Scientist: The target is a hydrophobin from the Hyaloscypha hepaticicola/Rhizoscyphus ericae species complex: MRFSTTSLMPLLPLLTTTTTAFSCNSTFPLTVCCGAYIPYETGSATDLAIFCGPAPLNSTIDMATNITSTEAYCPAAASVTDQRYPGCCQRYESREEMAFNCLPQ

The starting antibody Fv, numbered sequentially along each chain, is: VH: EVHLLESGGNLVQPGGSLRLSCAASGFTVDDYSMSWVRQAPGKGLEWVSGVMKNDILIDYADAVKGRFTITRDNSKNTLYLQMNSLRAEDTAIYYCAKESLLLGDIVLDSWGQGTLVTVSS VL: DIQMTQSPSSLSASVGDRVTITCQASQDINSYLAWYQQKPGKAPELRIYDASNLYTGVPSRFSGSGSGTDFTFTISSLQPEDIATYYCQQSDDLKFTFGPGTKVDIK

Backbone model:
């Protein structure tokens, strides 16, 4: 049995945002998307992160409580090598695309 | 205990070359960010070069870029500064320093005693 | 590169005096500023990090404040062993720069 599917219709733009939302606390307040996280030194509780950018934000309103929530996310990339991963950091350096004192999320 | 000991400072003519060494103990040199800082006689401190943990980023002050090369040898736990095309204004005490990230600030929390480089005709 | 300035270039004060040194950055450096003490003939030693935090083992008479472009280093009661040159250092740009130094002497 063969069905005509919506895949034969005009395609929607190929924009995907399928990664898990996250938020950061006041101690590590900067929401970032980074390519790799490396302990700053052996035994460090926090990481140095590289290939970083600021994480996009998404805001939603709970209709029952009228409370707004804002969460960060890292967009799905076309390939694994281009994927950026969520982190919460204390410092971000856009010139080097680096972040400091990070906790991967 | 962290300890840094610089060596290799000498008298050299303009256009000459030197290699400075910084022997480290109490930590593994490749696991930390490290800097060279110099101080001309009677003058202030000038950052010369730095290498981040695992050589992720290597950078130089503009005054030395293209003439100086920072490297390290983990088998000897030693940081190096290769200095070529030396000029009179490179005359200084050269310090080796270990970096630390304290809160958001990158600091030089351990310094060696320094080694004197004199560039004179 | 970020330029750092310090004021004054030198000062003389009596034991017990309050000493204040200022440091200015050519651009906003957040709180990414450290203060170093260099005694005559010695290597510099870290005193203050992240603008206002005492490094381990540093006497409480030392303090720092400021953010952005204007920073202050204070010795609340000058002691004879505080004779030194004091340098600020920014780390907002990973090409670190130091202030020109402030020489502190006892009258």

Colleague: All structures and outcomes here are computed, not measured, so real binding may differ.

Scientist: What does the first round's swap, heavy G104D in CDR-H3, do?

Colleague: It is predicted to weaken binding. The glycine's backbone hydrogen-bonds to target R91. An aspartate might seem a natural partner for that arginine, but the variant has no reliable pose, leaving the cause unclear.

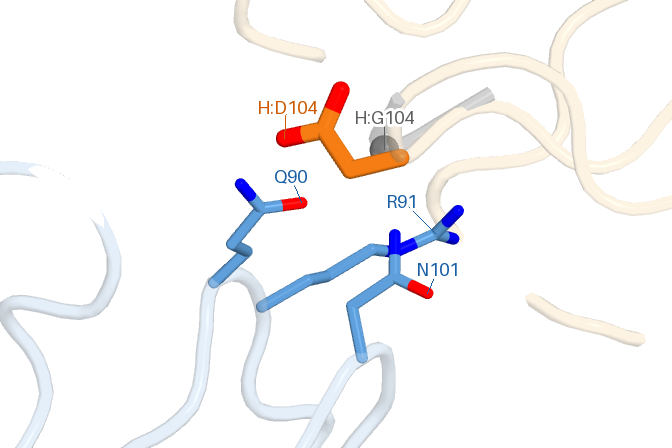
Heavy G104D near target Q90, R91 and N101, with the old side chain gray, the new orange and target residues blue. Dashes in these pictures mark polar contacts in a single prediction; the text follows the consensus of the predictions, so the two can differ.

Scientist: And heavy K53Y, in CDR-H2?

Colleague: That is predicted to be tolerated, with no real gain. The lysine hydrogen-bonds to the backbone of target P39 and rests against Y40. Tyrosine instead lies along target P39, Y40 and E41, perhaps trading the bond for broader packing. The starting design remains the running best.

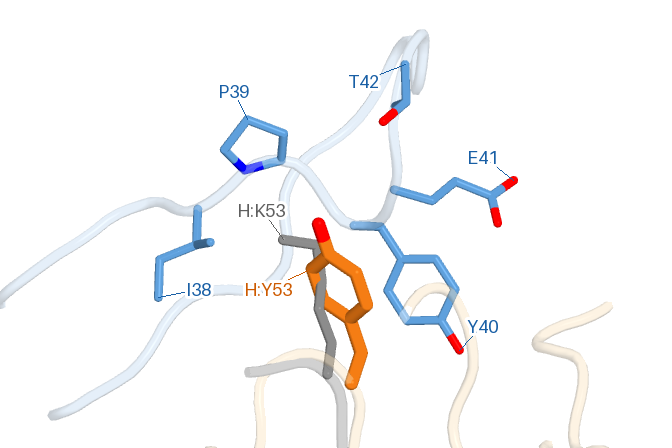
Heavy K53Y beside target I38 through T42.

Scientist: What about heavy D105E with light Y32Q and L94N?

Colleague: Together they are predicted to be very damaging. Originally, heavy D105 grazes target R91, light Y32 packs against that arginine, and light L94 meets target E96 and F100. The variant cannot be placed with confidence. Replacing a ring and a leucine with amides may cost packing, but the swaps cannot be judged separately.

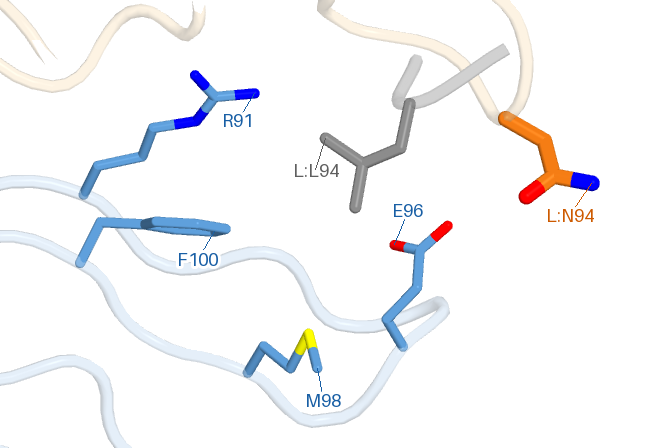
Light L94N, overlaid on the earlier pose, with target R91, E96, M98 and F100.

Scientist: Suppose heavy M52Y is paired with heavy L101V.

Colleague: Binding is predicted to weaken sharply, again without a dependable pose. Heavy M52 nestles against target L48, M98 and F100, while heavy L101 touches target Y40, F100 and N101. A rigid tyrosine might crowd the first spot, or a shorter valine underfill the second.

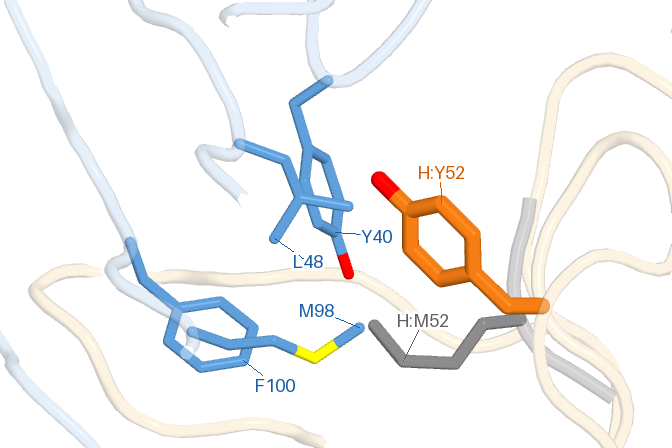
Heavy M52Y, overlaid on the earlier pose, with target Y40, L48, M98 and F100.

Scientist: How does heavy G104N fare?

Colleague: It is predicted to strengthen binding and becomes the running best. Asparagine keeps the backbone bond to target R91, packs against Q90 and R91, and hydrogen-bonds to Q90 and N101. Its amide can both donate and accept bonds, which may explain why it suits this site better than the similarly sized aspartate. Elsewhere, heavy Y32 gains a bond to target E41, while heavy D31 loses one to target T42.

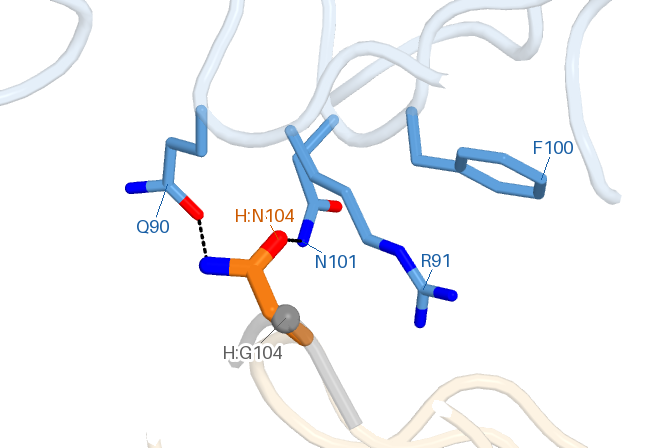
Heavy G104N among target Q90, R91, F100 and N101.

Scientist: What comes of heavy I56L with light D92F?

Colleague: The pair is predicted to be neutral and isn't kept. Either side chain at heavy 56 packs against target I50. In CDR-L3, phenylalanine removes a negative charge near target E93 and bonds through its backbone to target R95. The contacts don't explain why easing that repulsion brings no net benefit.

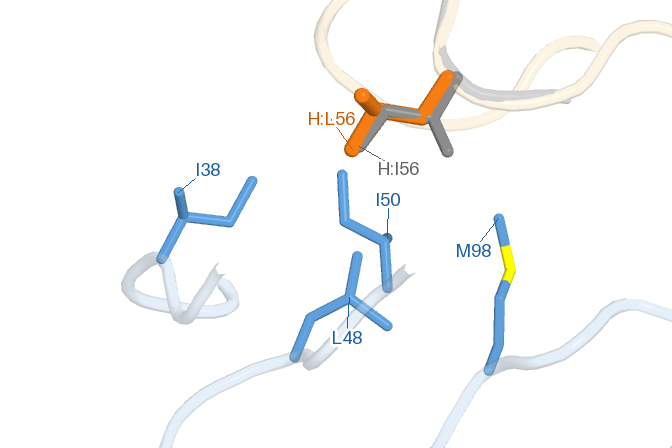
Heavy I56L with target I38, L48, I50 and M98.

Scientist: And heavy N54F, in CDR-H2?

Colleague: This swap is predicted to be advantageous, so it joins the running best. Asparagine only brushes target I38, whereas phenylalanine packs against it, plausibly covering more of that greasy side chain. Heavy K53 also gains a bond to target Y40's backbone, though heavy Y32 loses its bond to target E41.

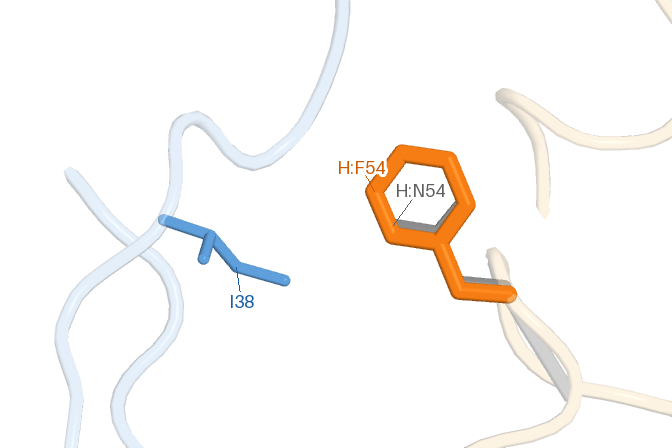
Heavy N54F beside target I38.

Scientist: What happens with heavy S33Y, heavy L103K and light D93E?

Colleague: The combination is predicted to weaken binding greatly. Beforehand, heavy S33 skims target Y40, heavy L103's backbone bonds to target N101, and light D93 forms a salt bridge with target R95 while sitting near the like-charged E96. Added bulk could disturb this fit, but without a trustworthy pose the cause stays open.

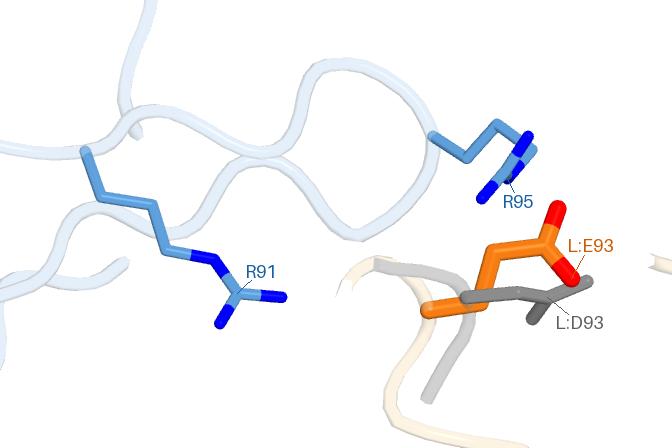
Light D93E, overlaid on the earlier pose, with target R91 and R95.

Scientist: How about L57Y, N104Q and I106L, all in the heavy chain?

Colleague: They are predicted to be damaging overall, and are dropped. Tyrosine packs against target E96 and M98, which heavy L57 hardly reaches, and heavy L106 adds target Y40 to the existing F100 contact. However, glutamine loses asparagine's hydrogen bonds to target Q90 and N101. Its extra length may misplace the amide, though this round doesn't isolate that effect.

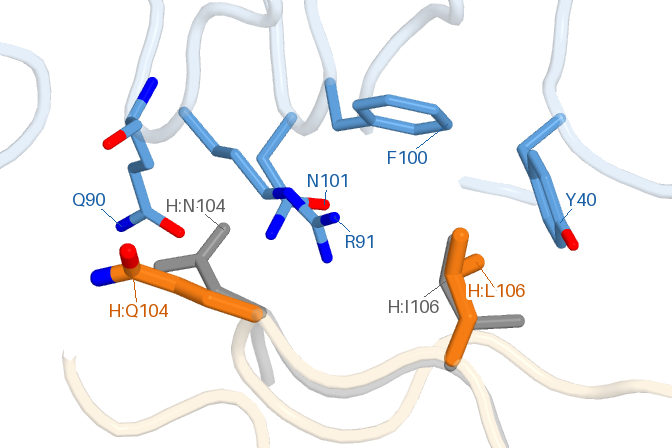
Heavy N104Q and I106L with target Y40, Q90, R91, F100 and N101.

Scientist: What does heavy K53R do alongside light D92K?

Colleague: The pair is predicted to strengthen binding and is carried forward. Arginine retains the bond to target P39's backbone, exchanging contacts with I38 and Y40 for packing on E41 and a bond to T42. Light K92 turns repulsion from target E93 into a salt bridge, and its backbone bonds to target R91. Charge pairing may offer something phenylalanine could not, but either swap could drive the gain.

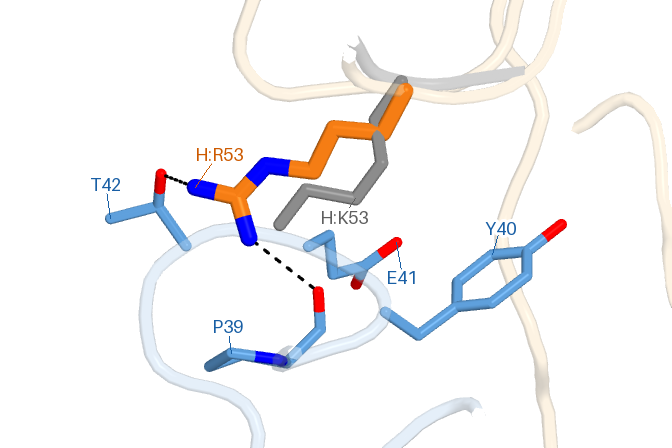
Heavy K53R with target P39 through T42, the old binder overlaid on the new pose.

Scientist: And heavy L101F, in CDR-H3?

Colleague: It is predicted to be severely damaging. Phenylalanine keeps leucine's contacts with target Y40 and F100 and also reaches N101. Yet heavy D31 loses its bond to target T42, which had returned, and heavy M52 and L57 lose contact with target L48 and M98, respectively. The larger ring may push neighbouring loops out of position.

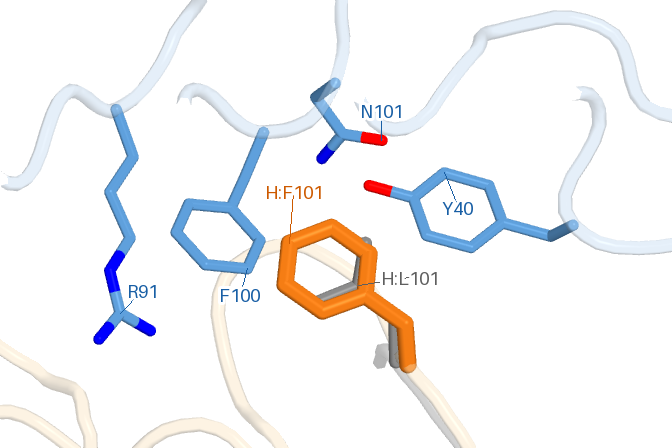
Heavy L101F among target Y40, R91, F100 and N101.

Scientist: What about heavy Y32N, heavy I106L and light D93S?

Colleague: This set is predicted to be advantageous and becomes the running best. Heavy N32 largely gives up tyrosine's packing on target E41, while heavy K98 gains a salt bridge to that glutamate. Heavy L106 again spans target Y40 and F100. Light S93 removes a negative charge near target E96 and hydrogen-bonds to R95. New bonds also link heavy E99 to target Y40 and light S91 to target R91. Better charge matching and packing probably help, but no swap earns the credit alone.

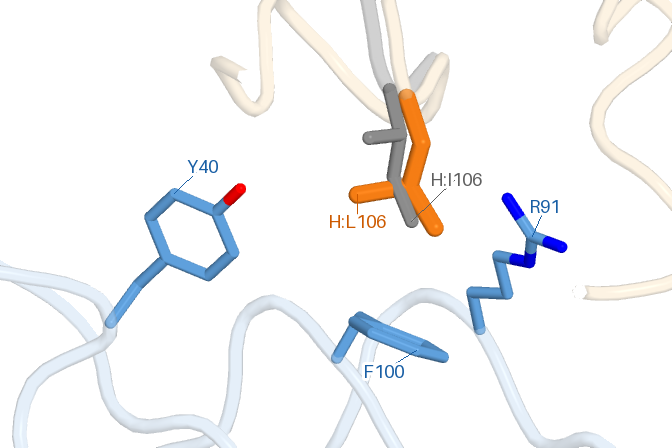
Heavy I106L with target Y40, R91 and F100.

Scientist: How does light S91E, in CDR-L3, turn out?

Colleague: It is predicted to weaken binding substantially. Serine bonds to target R91 through both backbone and side chain. Glutamate keeps only the backbone bond, forming no salt bridge, and light K92 stops packing against target E93. The space may suit only a small side chain.

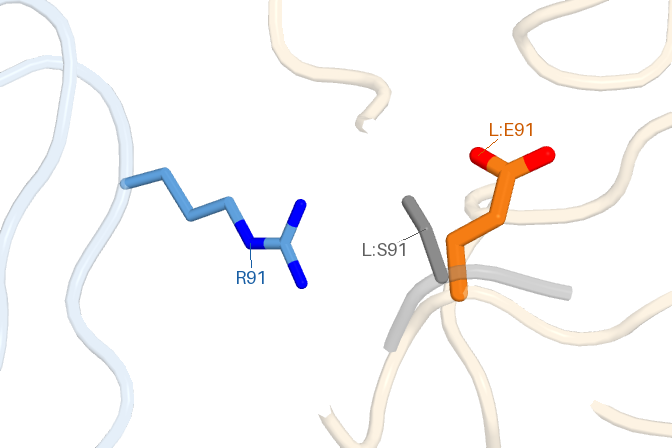
Light S91E beside target R91.

Scientist: And heavy D31S and K98L with light S91T?

Colleague: These are predicted to be highly damaging. The heavy swaps remove the hydrogen bond to target T42 and the salt bridge to target E41, with no stable replacements. Threonine, like glutamate, keeps just the backbone bond to target R91. Heavy R53 also loses target T42, and heavy L101 loses target F100. With losses so widespread, blame can't be assigned.

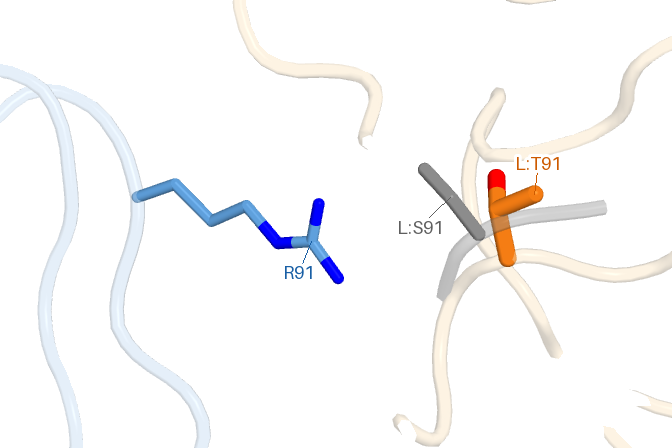
Light S91T beside target R91.

Scientist: What does heavy E99K do in CDR-H3?

Colleague: The charge reversal is predicted to weaken binding. Glutamate packs against target Y40 and hydrogen-bonds to it through its side chain, whereas lysine offers only a backbone bond. Heavy S33 and M52 gain contacts with that tyrosine, but light L94 loses target M98. A side chain that accepts a hydrogen bond seems preferable here.

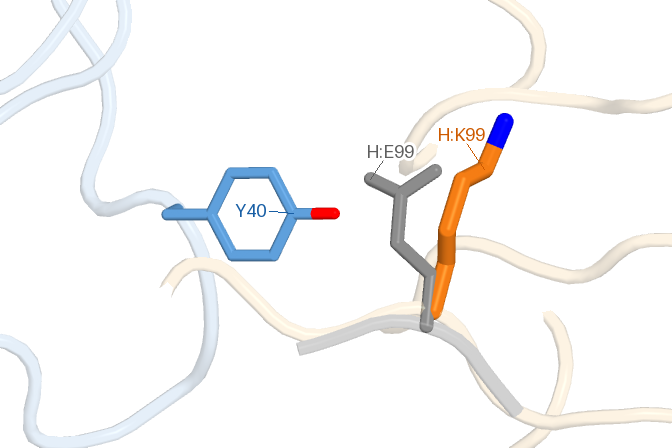
Heavy E99K beside target Y40.

Scientist: Which design is best overall?

Colleague: The one carrying heavy Y32N, K53R, N54F, G104N and I106L with light D92K and D93S. It has a confident modelled interface and is predicted to bind far better than the start: VH: EVHLLESGGNLVQPGGSLRLSCAASGFTVDDNSMSWVRQAPGKGLEWVSGVMRFDILIDYADAVKGRFTITRDNSKNTLYLQMNSLRAEDTAIYYCAKESLLLNDLVLDSWGQGTLVTVSS VL: DIQMTQSPSSLSASVGDRVTITCQASQDINSYLAWYQQKPGKAPELRIYDASNLYTGVPSRFSGSGSGTDFTFTISSLQPEDIATYYCQQSKSLKFTFGPGTKVDIK

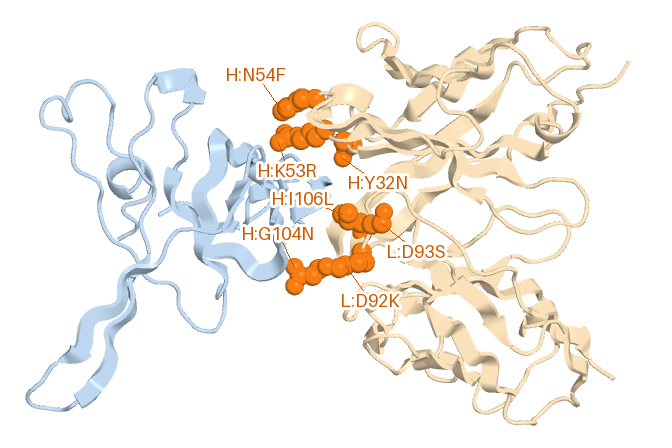
The final complex, with the target pale blue, the binder pale orange and changed side chains as orange spheres.

Scientist: So what does this target want from a binder?

Colleague: The predictions favor well-fitted hydrophobic packing alongside precise polar contacts. Heavy F54 covers target I38, heavy M52, I56 and L57 cover target L48, I50 and M98, and leucines at heavy 101 and 106 meet target Y40 and F100, with light L94 also against F100.

Around target R91, they favor light Y32 for packing, a small hydroxyl at light 91, and a short amide at heavy 104 that reaches target Q90 and N101. Target E41 and E93 pair with positive charges at heavy 98 and light 92. Hydrogen bonds run from heavy D31 and R53 to target T42, heavy E99 to target Y40, and light S93 to target R95.

They disfavor phenylalanine at heavy 101, lysine at heavy 99, and acids at heavy 104 or light 91, despite the target arginine nearby.